# Antibody Fv mutations against a LysR family transcriptional regulator

Target, a LysR family transcriptional regulator from Bacillota (possibly one domain): MKAGYSLWIKSDDGTKVFGQGPYRLLVLVDKLGSLNKAASEMGMAYSKALNILKNAERELKIELLEREIGGVKGGGSKLTQEAKDLMEKYERFRNDAAEEIERIYEKYFA

Starting Fv, with VH and VL each numbered sequentially: VH: EVQLQQSGPELVKPGASVKISCKASGYTFTDSYMNWMKQSPEKSLEWIGEIDAENGKTTDNQKFKAKATLTVDKSSSTAYMQLKSLTSEDSAVYYCARKGYDYWGQGTSVTVSS VL: DIVLTQSPASLAVSLGQRATISCRASESVSMVGLNLLQWYQQKPGQPPKVLIYAAKALESGVPARFSGSGSGTDFSLNIHPVEEDDIAMYFCQQTLKDPVTFGGGTKLEIK

In silico complex, binder last:
């Protein structure tokens, strides 16, 4: 048995800004080179995927995709360095949180 | 339609260098990355590295770092790979493929013979 | 480096039957529920052609008789029904960690 949970970064008003969903989307953009393919793999419309990233950009005050955001059919999408830095930081945050949550879980339920 | 057209076959002597080209068309070259692969007759494909078509920054397989140099010419939408100090172990077919690996060049055969 | 081991190395299948090709990774190629494992077909004298990306997603224009399954370290490519046009080499590829690596290949023949 182990702990289950969801992890998000939220604004002060409680709006979800960044979490595993947006993180998975960025991983797919980085590896597939296409926001269209990334959105399709996550089972969402391109416009929804773009809005998710635009919301995160607005709230975090960074750019996540380099220029040509609307990537044409056959074209590509590239992450900014800020996006890659965010992904690394989020991965560390998630990993550290998982270790602490598991320790707390074992304290109460093991 | 997306196409990647590679330069023709090369027959070279040991110790020489060769520069393979990969001309892209049908998409915005600078919006993507170009990857290079080696396929020896009895070996699987090996990834050599990747180059950002906009800024020329590379991510290299450490195995090929001393062997291969990747460059781009944005004005001609062409990626290049230079192989140096060639030996018989470098005889292979070399491919370019854009990020996502959905389009590949036709391959360039390099034969190193003494 | 993540080593990808394919089995079998060679496979002969009757027309209309099922072909199953296995790819095993030396370490997980999964990240946050994503499996960064691709399948390719390569015919003699031609470059590889992507069939499946992200373990299970069918590339545009690829017939539905190709399918991918698996997660983590164990993956399979299925071809059903096998047709004459499927005679080729098949490779898996992982893109989770640099260097990108490929499996050794599986030759499919019609018996």
């Amino acid at each position: 048995m182990k702990a289950g949970y969801s992890l998000w970064i939220k604004s002060d008003d409680g709006t979800k800004v960044f979490g595993q969903g947006p993180y998975r989307l960025l991983v797919l953009v980085d590896k597939l080179g296409s926001l269209n393919k990334a959105a399709s793999e996550m089972g969402m419309a391109y416009s929804k995927a773009l809005n998710i990233l635009k919301n995160a950009e607005r709230e975090l005050k960074i750019e996540l995709l380099e220029r040509e955001i609307g990537g044409v059919k056959g074209g590509g999408s590239k992450l900014t360095q800020e996006a890659k830095d965010l992904m690394e930081k989020y991965e560390r945050f998630r990993n550290d949180a998982a270790e602490e949550i598991e320790r707390i879980y074992e304290k109460y339920f093991a | 339609e997306v196409q990647l057209q590679q330069s023709g076959p090369e027959l070279v002597k040991p110790g020489a260098s060769v520069k393979i080209s990969c001309k892209a068309s049908g998409y915005t070259f600078t919006d993507s990355y170009m990857n290079w692969m080696k396929q020896s007759p009895e070996k699987s494909l090996e990834w050599i590295g990747e180059i950002d078509a906009e800024n020329g920054k590379t991510t290299d397989n450490q195995k090929f770092k001393a062997k291969a140099t990747l460059t781009v010419d944005k004005s001609s939408s062409t990626a290049y790979m230079q192989l140096k100090s060639l030996t018989s172990e470098d005889s292979a077919v070399y491919y370019c493929a854009r990020k996502g690996y959905d389009y590949w060049g036709q391959g360039t055969s390099v034969t190193v013979s003494s | 480096d993540i080593v990808l081991t394919q089995s079998p190395a060679s496979l002969a299948v009757s027309l209309g039957q099922r072909a199953t090709i296995s790819c095993r990774a030396s370490e997980s190629v999964s990240m946050v529920g994503l499996n960064l494992l691709q399948w390719y077909q390569q015919k003699p004298g031609q470059p590889p052609k992507v069939l499946i990306y992200a373990a299970k997603a069918l590339e545009s224009g690829v017939p539905a008789r190709f399918s991918g399954s698996g997660s983590g370290t164990d993956f399979s490519l299925n071809i059903h029904p096998v047709e004459e046009d499927d005679i080729a080499m098949y490779f898996c590829q992982q893109t989770l960690k640099d260097p990108v690596t490929f499996g050794g290949g599986t030759k499919l023949e019609i018996k």

All structures and outcomes here were predicted, and none was measured.

## Step 1

The binder carrying VH Lys99→Arg / VL Leu96→Tyr was predicted to match the starting design, which remained the incumbent. In CDR-H3, arginine kept lysine's hydrogen bond to the target's Asp30 backbone and added a salt bridge to that residue. In CDR-L3, tyrosine lost a backbone hydrogen bond to target Lys31, possibly offsetting this.

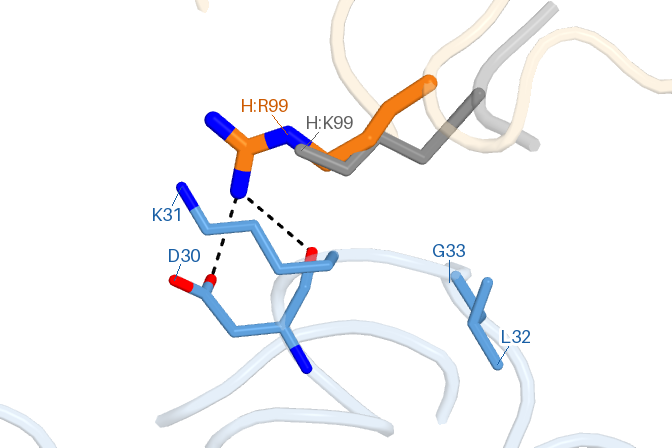
VH Lys99→Arg near target Asp30 and Lys31, with the old side chain gray, the new one orange and target residues blue. These views use one predicted model apiece and draw its polar contacts as dashes; only those that persist from model to model count as bonds in the text.

## Step 2

VL Thr95→Arg was expected to leave the binder far less able to bind. Threonine's backbone had hydrogen-bonded to target Lys31, but the mutant could not be docked reliably. A long cation beside that lysine may have been unwelcome.

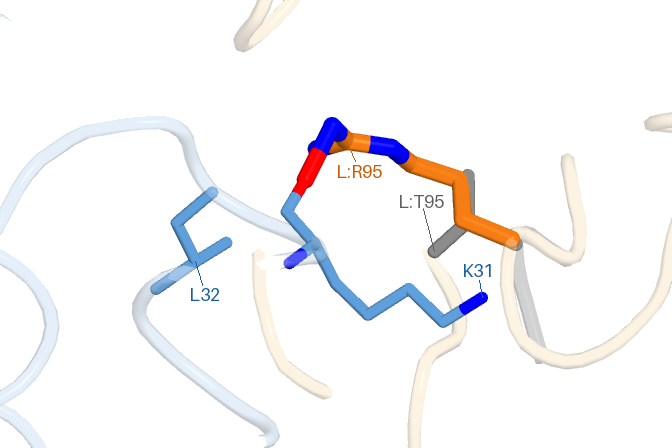
VL Thr95→Arg with target Lys31 and Leu32.

## Step 3

VH Tyr27→His gave a binder modelled as about as tight as the incumbent, and was not kept. Either ring at this CDR-H1 position only grazed target Gly74. Elsewhere, VH Tyr33 gained a hydrogen bond to target Lys84, while VH Lys99 lost its packing against target Lys31.

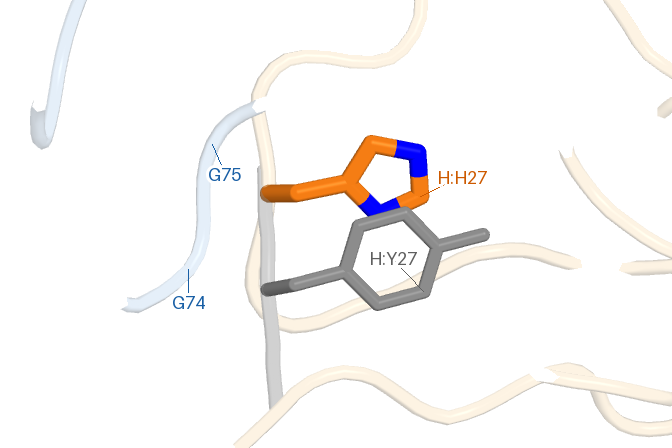
VH Tyr27→His beside target Gly74 and Gly75.

## Step 4

For VL Ala57→Gln, the prediction was better binding, making this the incumbent. Alanine in CDR-L2 had scarcely reached Glu41 on a target helix. Glutamine lay against it and formed a hydrogen bond, suggesting that a longer donor suited this carboxylate. The bond from VH Tyr33 to target Lys84 also appeared.

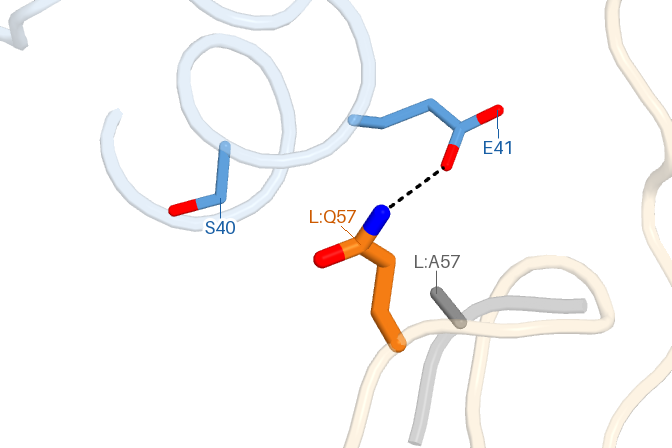
VL Ala57→Gln with target Ser40 and Glu41.

## Step 5

With VH Asp31→Leu / VH Ser32→Trp, the complex was predicted to be less stable, and the incumbent stayed. Both CDR-H1 positions had made only glancing contact. Leucine now met target Glu68 and Gly76, and tryptophan met target Gly33, Gly75 and Gly76. VH Lys99 lost its bond to the target's Asp30 backbone, perhaps because of the added bulk.

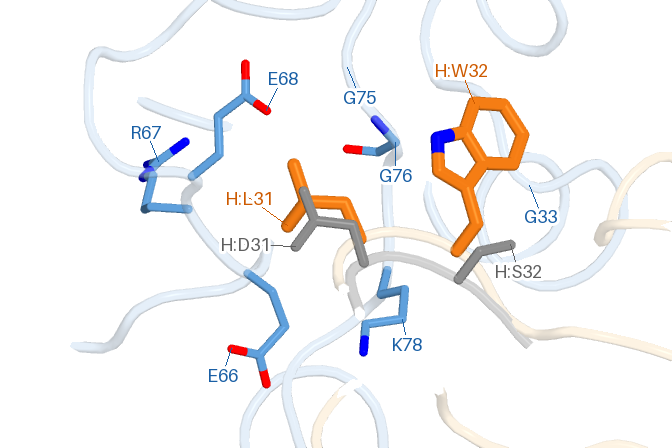
VH Asp31→Leu / VH Ser32→Trp near target Gly33, Glu68, Gly75 and Gly76.

## Step 6

With VH Asp31→Tyr / VL Met31→Lys, predicted binding improved, and both were carried forward. Unlike aspartate, tyrosine rested along target Arg67, Glu68 and Ile69 and hydrogen-bonded to the Arg67 backbone. In CDR-L1, lysine traded methionine's packing against target Tyr23 and Val27 for a salt bridge to target Glu91. Neither mutation was tested alone.

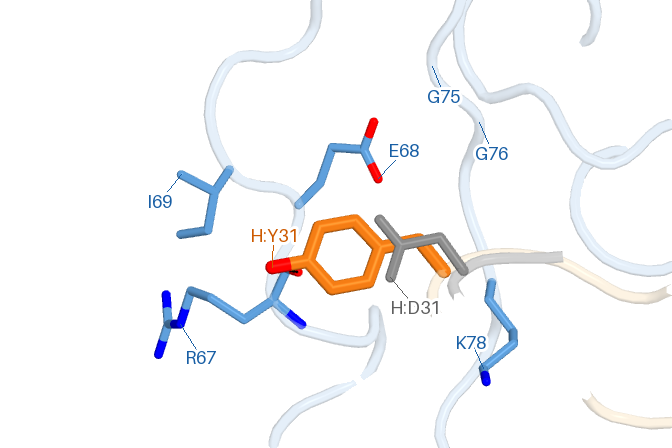
VH Asp31→Tyr alongside target Arg67, Glu68 and Ile69.

## Step 7

The binder carrying VL Lys31→Arg / VL Leu34→Ile was predicted to equal the incumbent, which stayed. Isoleucine preserved leucine's contacts with target Arg24, Val27 and Leu28. Arginine gave up the bridge to target Glu91 and approached the like-charged target Lys31, while VH Tyr31 lost its hydrogen bond. These losses carried no evident cost.

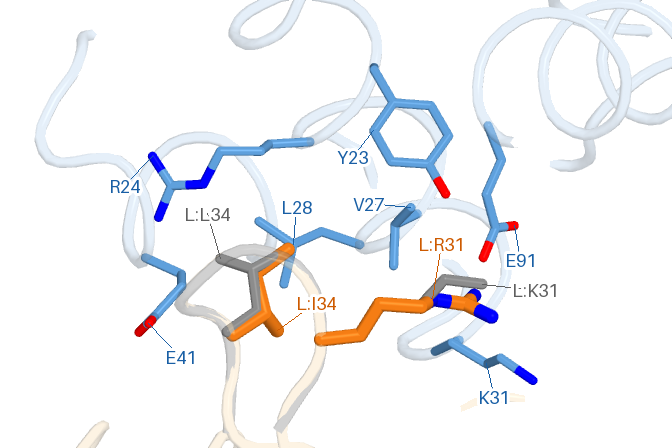
VL Lys31→Arg / VL Leu34→Ile with target Arg24, Val27, Leu28, Lys31 and Glu91.

## Step 8

VL Val32→Asp / VL Gln38→Trp was expected to weaken binding, and was dropped. Aspartate kept the backbone bond to target Arg24 and gained a hydrogen bond to target Gln20 and a salt bridge to target Arg94, but lost valine's packing against target Tyr23 and Arg24. Tryptophan pressed on target Leu32, which glutamine had only brushed. Lost nonpolar contact or crowding could have been responsible.

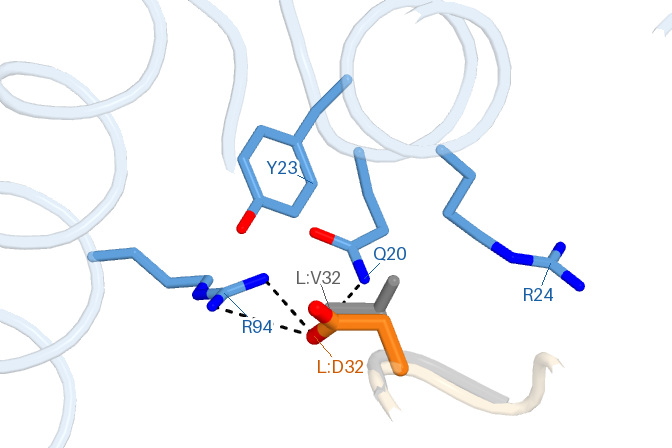
VL Val32→Asp among target Gln20, Tyr23, Arg24 and Arg94.

## Step 9

VH Lys99→Arg / VL Thr95→Ile gave a binder modelled as tighter, which became the incumbent. Arginine again added a salt bridge to target Asp30, though it no longer lay against target Lys31. Isoleucine kept threonine's backbone bond to that lysine and added packing, plausibly along its aliphatic stem. VH Thr28 gained a hydrogen bond to target Glu68. Given step 1, isoleucine may have mattered, but neither mutation was isolated.

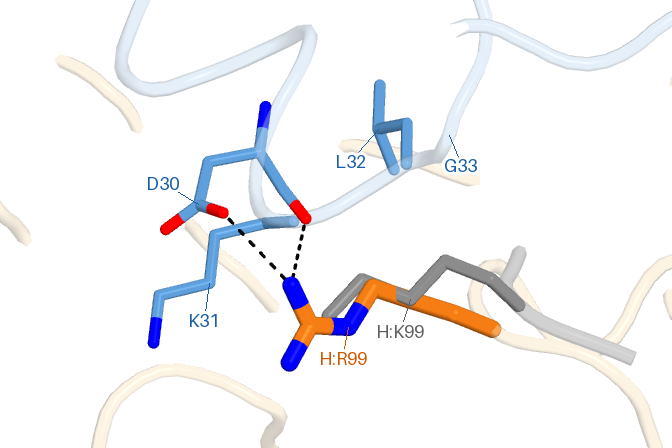
VH Lys99→Arg with target Asp30, Lys31 and Leu32.

## Step 10

For VH Glu54→Lys / VL Lys31→Leu, the prediction was little difference, so the incumbent stayed. Glutamate in CDR-H2 had paired with target Lys78 while sitting near the like-charged target Glu66; lysine paired with Glu66 instead. Leucine retained contact with target Val27 but lost the bridge to target Glu91, which again seemed dispensable.

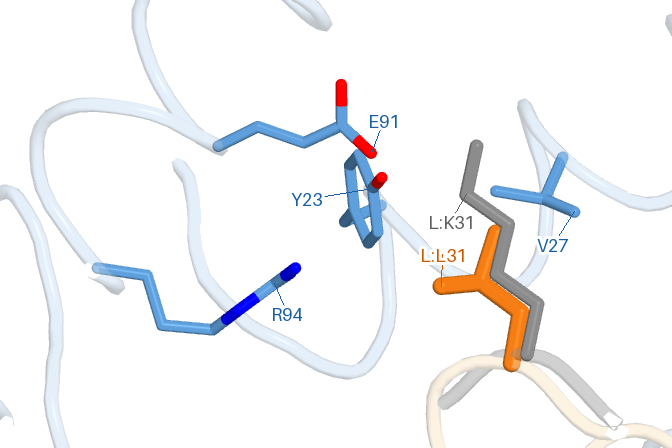
VL Lys31→Leu near target Tyr23, Val27 and Glu91.

## Step 11

With VH Glu54→Arg / VL Leu96→Tyr, the complex was predicted to be about as stable, and neither was kept. Arginine bridged to target Glu66 but sat near target Lys78, exchanging one repulsion for another. Tyrosine retained the backbone bond to target Lys31 this time, while VH Thr28 lost its hydrogen bond to target Glu68.

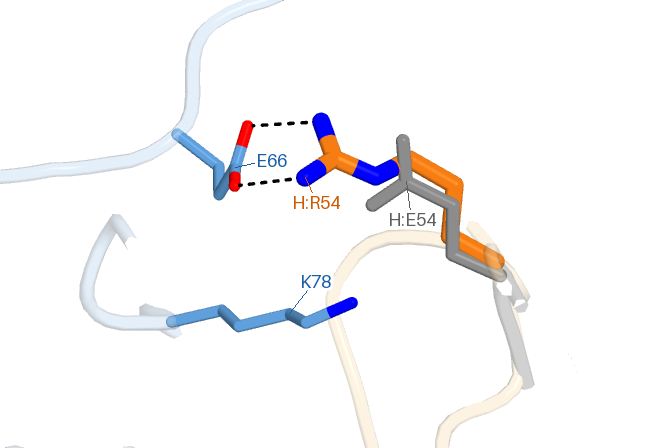
VH Glu54→Arg with target Glu66 and Lys78.

## Step 12

With VH Asp102→Phe / VL Leu34→Pro, predicted binding suffered, and the incumbent stayed. Phenylalanine in CDR-H3 met target Leu32 and Lys37, where aspartate had only skimmed Lys37. Proline lost leucine's contact with target Val27, and VL Ile95 lost its backbone bond. Since isoleucine had preserved the Val27 contact, proline was a plausible but unproven cause.

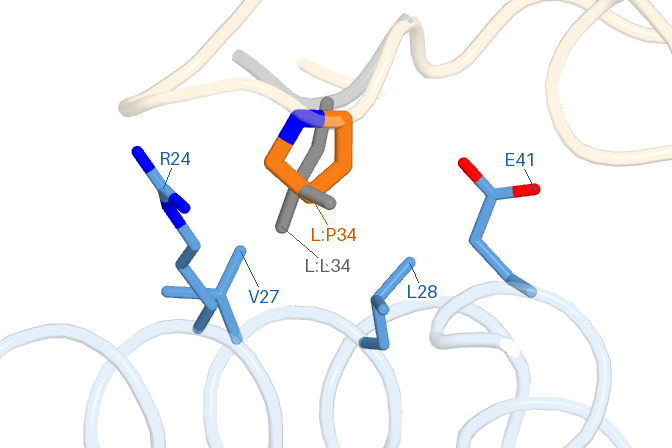
VL Leu34→Pro with target Arg24, Val27 and Leu28.

## Step 13

The binder carrying VH Tyr33→Asn / VL Tyr53→Phe was predicted to match the incumbent, and was set aside. Asparagine lost tyrosine's hydrogen bond to target Lys84 and most contact with target Lys78. Phenylalanine, in the framework, still covered target Leu32 and Lys37, so the hydroxyl appeared unnecessary. VL Ile95 again lost its backbone bond. The contacts did not explain why these losses were tolerated.

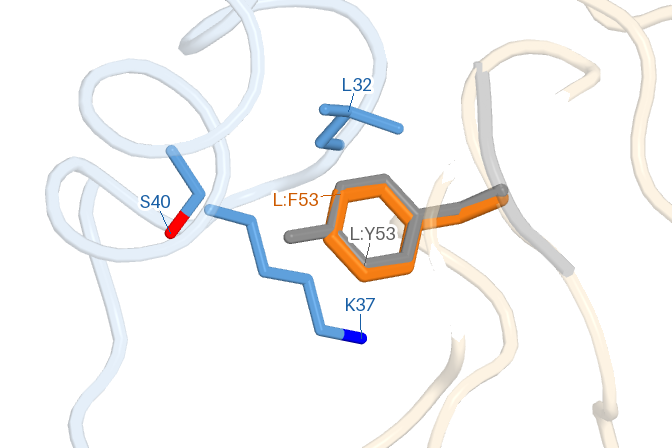
VL Tyr53→Phe near target Leu32 and Lys37.

## Step 14

VL Gln38→Asn / VL Ala54→Phe was expected to leave the binder far less able to bind, and was dropped. Asparagine lost glutamine's faint contact with target Leu32. Alanine had touched target Glu41, whereas phenylalanine also reached target Leu28 and Leu32. VH lost hydrogen bonds to target Glu68 and Lys84, suggesting that the ring might have disturbed how the Fv sat.

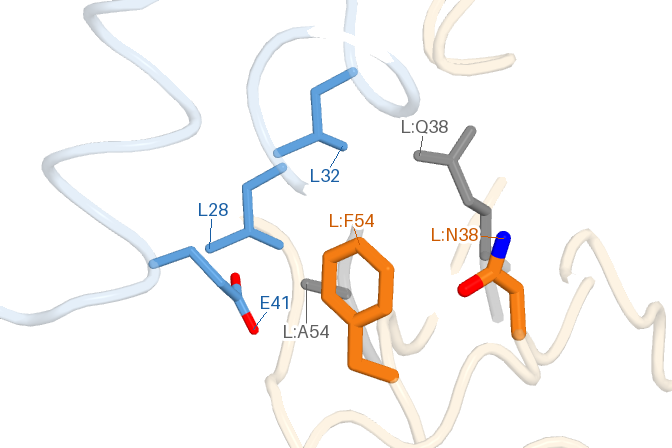
VL Gln38→Asn / VL Ala54→Phe with target Leu28, Leu32 and Glu41.

## Step 15

VH Tyr103→Trp gave a binder modelled as about as tight as the incumbent, and was not kept. Neither ring at this CDR-H3 position engaged the target consistently, which probably explained the indifference.

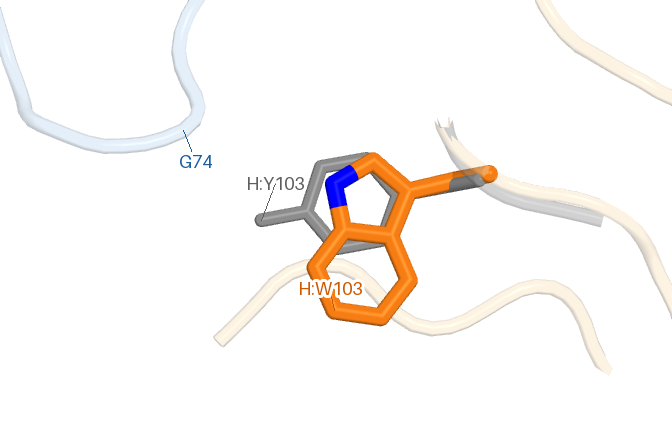
VH Tyr103→Trp with target Gly74.

## Step 16

For VL Tyr53→Gln, the prediction was worse binding, and tyrosine stayed. Glutamine hydrogen-bonded to target Lys37 but abandoned the ring's packing against target Leu32 and Lys37. VL Gln57 also lost its bond to target Glu41. Together with step 13, this suggested that the aromatic surface was worth more than a polar contact.

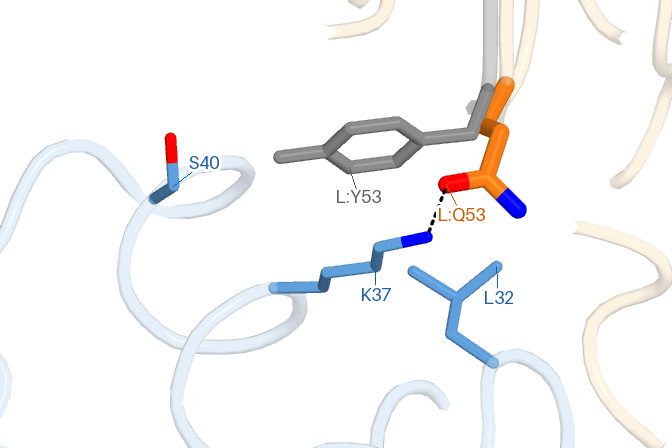
VL Tyr53→Gln beside target Leu32, Lys37 and Ser40.

## Step 17

With VL Leu96→Gln, the complex was predicted to be about as stable, and leucine stayed. Both residues bonded to target Lys31 through their backbone, which likely explained why the side chain mattered little.

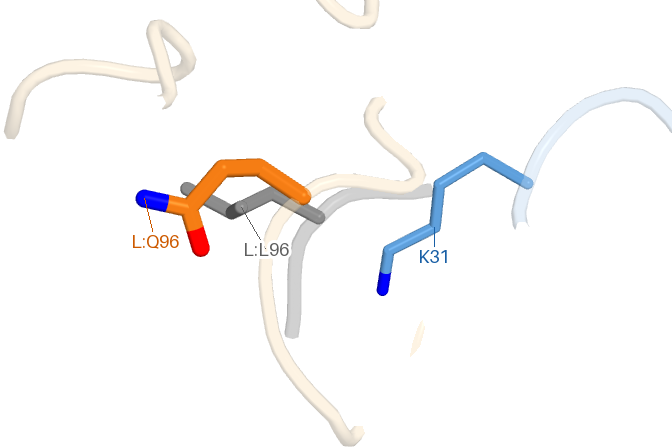
VL Leu96→Gln near target Lys31.

## Step 18

With VH Tyr27→Thr / VH Gly100→Trp, predicted binding suffered greatly, and the incumbent stayed. Threonine lost tyrosine's marginal contacts. Glycine in CDR-H3 had skirted target Lys31 and Leu32; tryptophan bonded to the target's Asp30 backbone and pushed against target Leu32, Gly33, Gly76 and Ser77. The Fv shifted, and CDR-H1 lost hydrogen bonds to target Glu68 and Lys78, probably because the indole needed too much room.

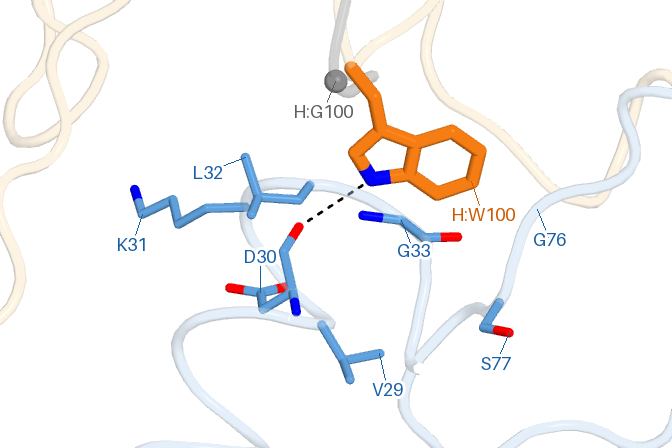
VH Gly100→Trp among target Asp30, Leu32, Gly33, Gly76 and Ser77.

## The final design

The best design came from step 9 and carried VH Asp31→Tyr / VH Lys99→Arg / VL Met31→Lys / VL Ala57→Gln / VL Thr95→Ile. It was predicted to bind far better than the start, with a confidently modelled interface.

Final sequence: VH: EVQLQQSGPELVKPGASVKISCKASGYTFTYSYMNWMKQSPEKSLEWIGEIDAENGKTTDNQKFKAKATLTVDKSSSTAYMQLKSLTSEDSAVYYCARRGYDYWGQGTSVTVSS VL: DIVLTQSPASLAVSLGQRATISCRASESVSKVGLNLLQWYQQKPGQPPKVLIYAAKQLESGVPARFSGSGSGTDFSLNIHPVEEDDIAMYFCQQILKDPVTFGGGTKLEIK

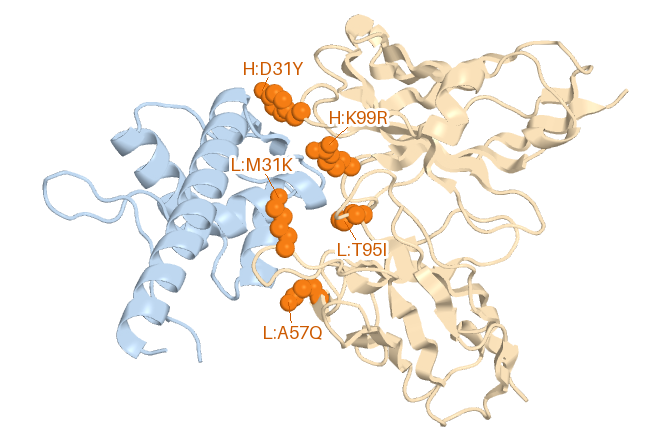
The whole final complex, with the target pale blue, the binder pale orange and side chains that differ from the start as orange spheres.

## What the target wanted

The predictions favored nonpolar cover on the target's helices: an aromatic ring at VL 53 over target Leu32 and Lys37, leucine or isoleucine at VL 34 against target Arg24, Val27 and Leu28, and probably valine at VL 32 against target Tyr23. Glutamine at VL 57, bonding to target Glu41, was the only gain isolated to one mutation.

As members of pairs, the predictions also favored tyrosine at VH 31 along target Glu66 to Glu68, arginine at VH 99 facing target Asp30, and isoleucine at VL 95 against target Lys31. Lysine at VL 31 arrived in such a pair but seemed replaceable. VH Thr30 and Asp52 held target Lys78 and were never varied, while VH 54, VH 103 and VL 96 tolerated the changes tried.

The predictions disfavored arginine at VL 95 and glutamine at VL 53. Less certainly, because they came paired, they disfavored proline at VL 34 and large rings at VH 32, VH 100, VH 102, VL 38 and VL 54, where extra contact accompanied weaker predicted binding.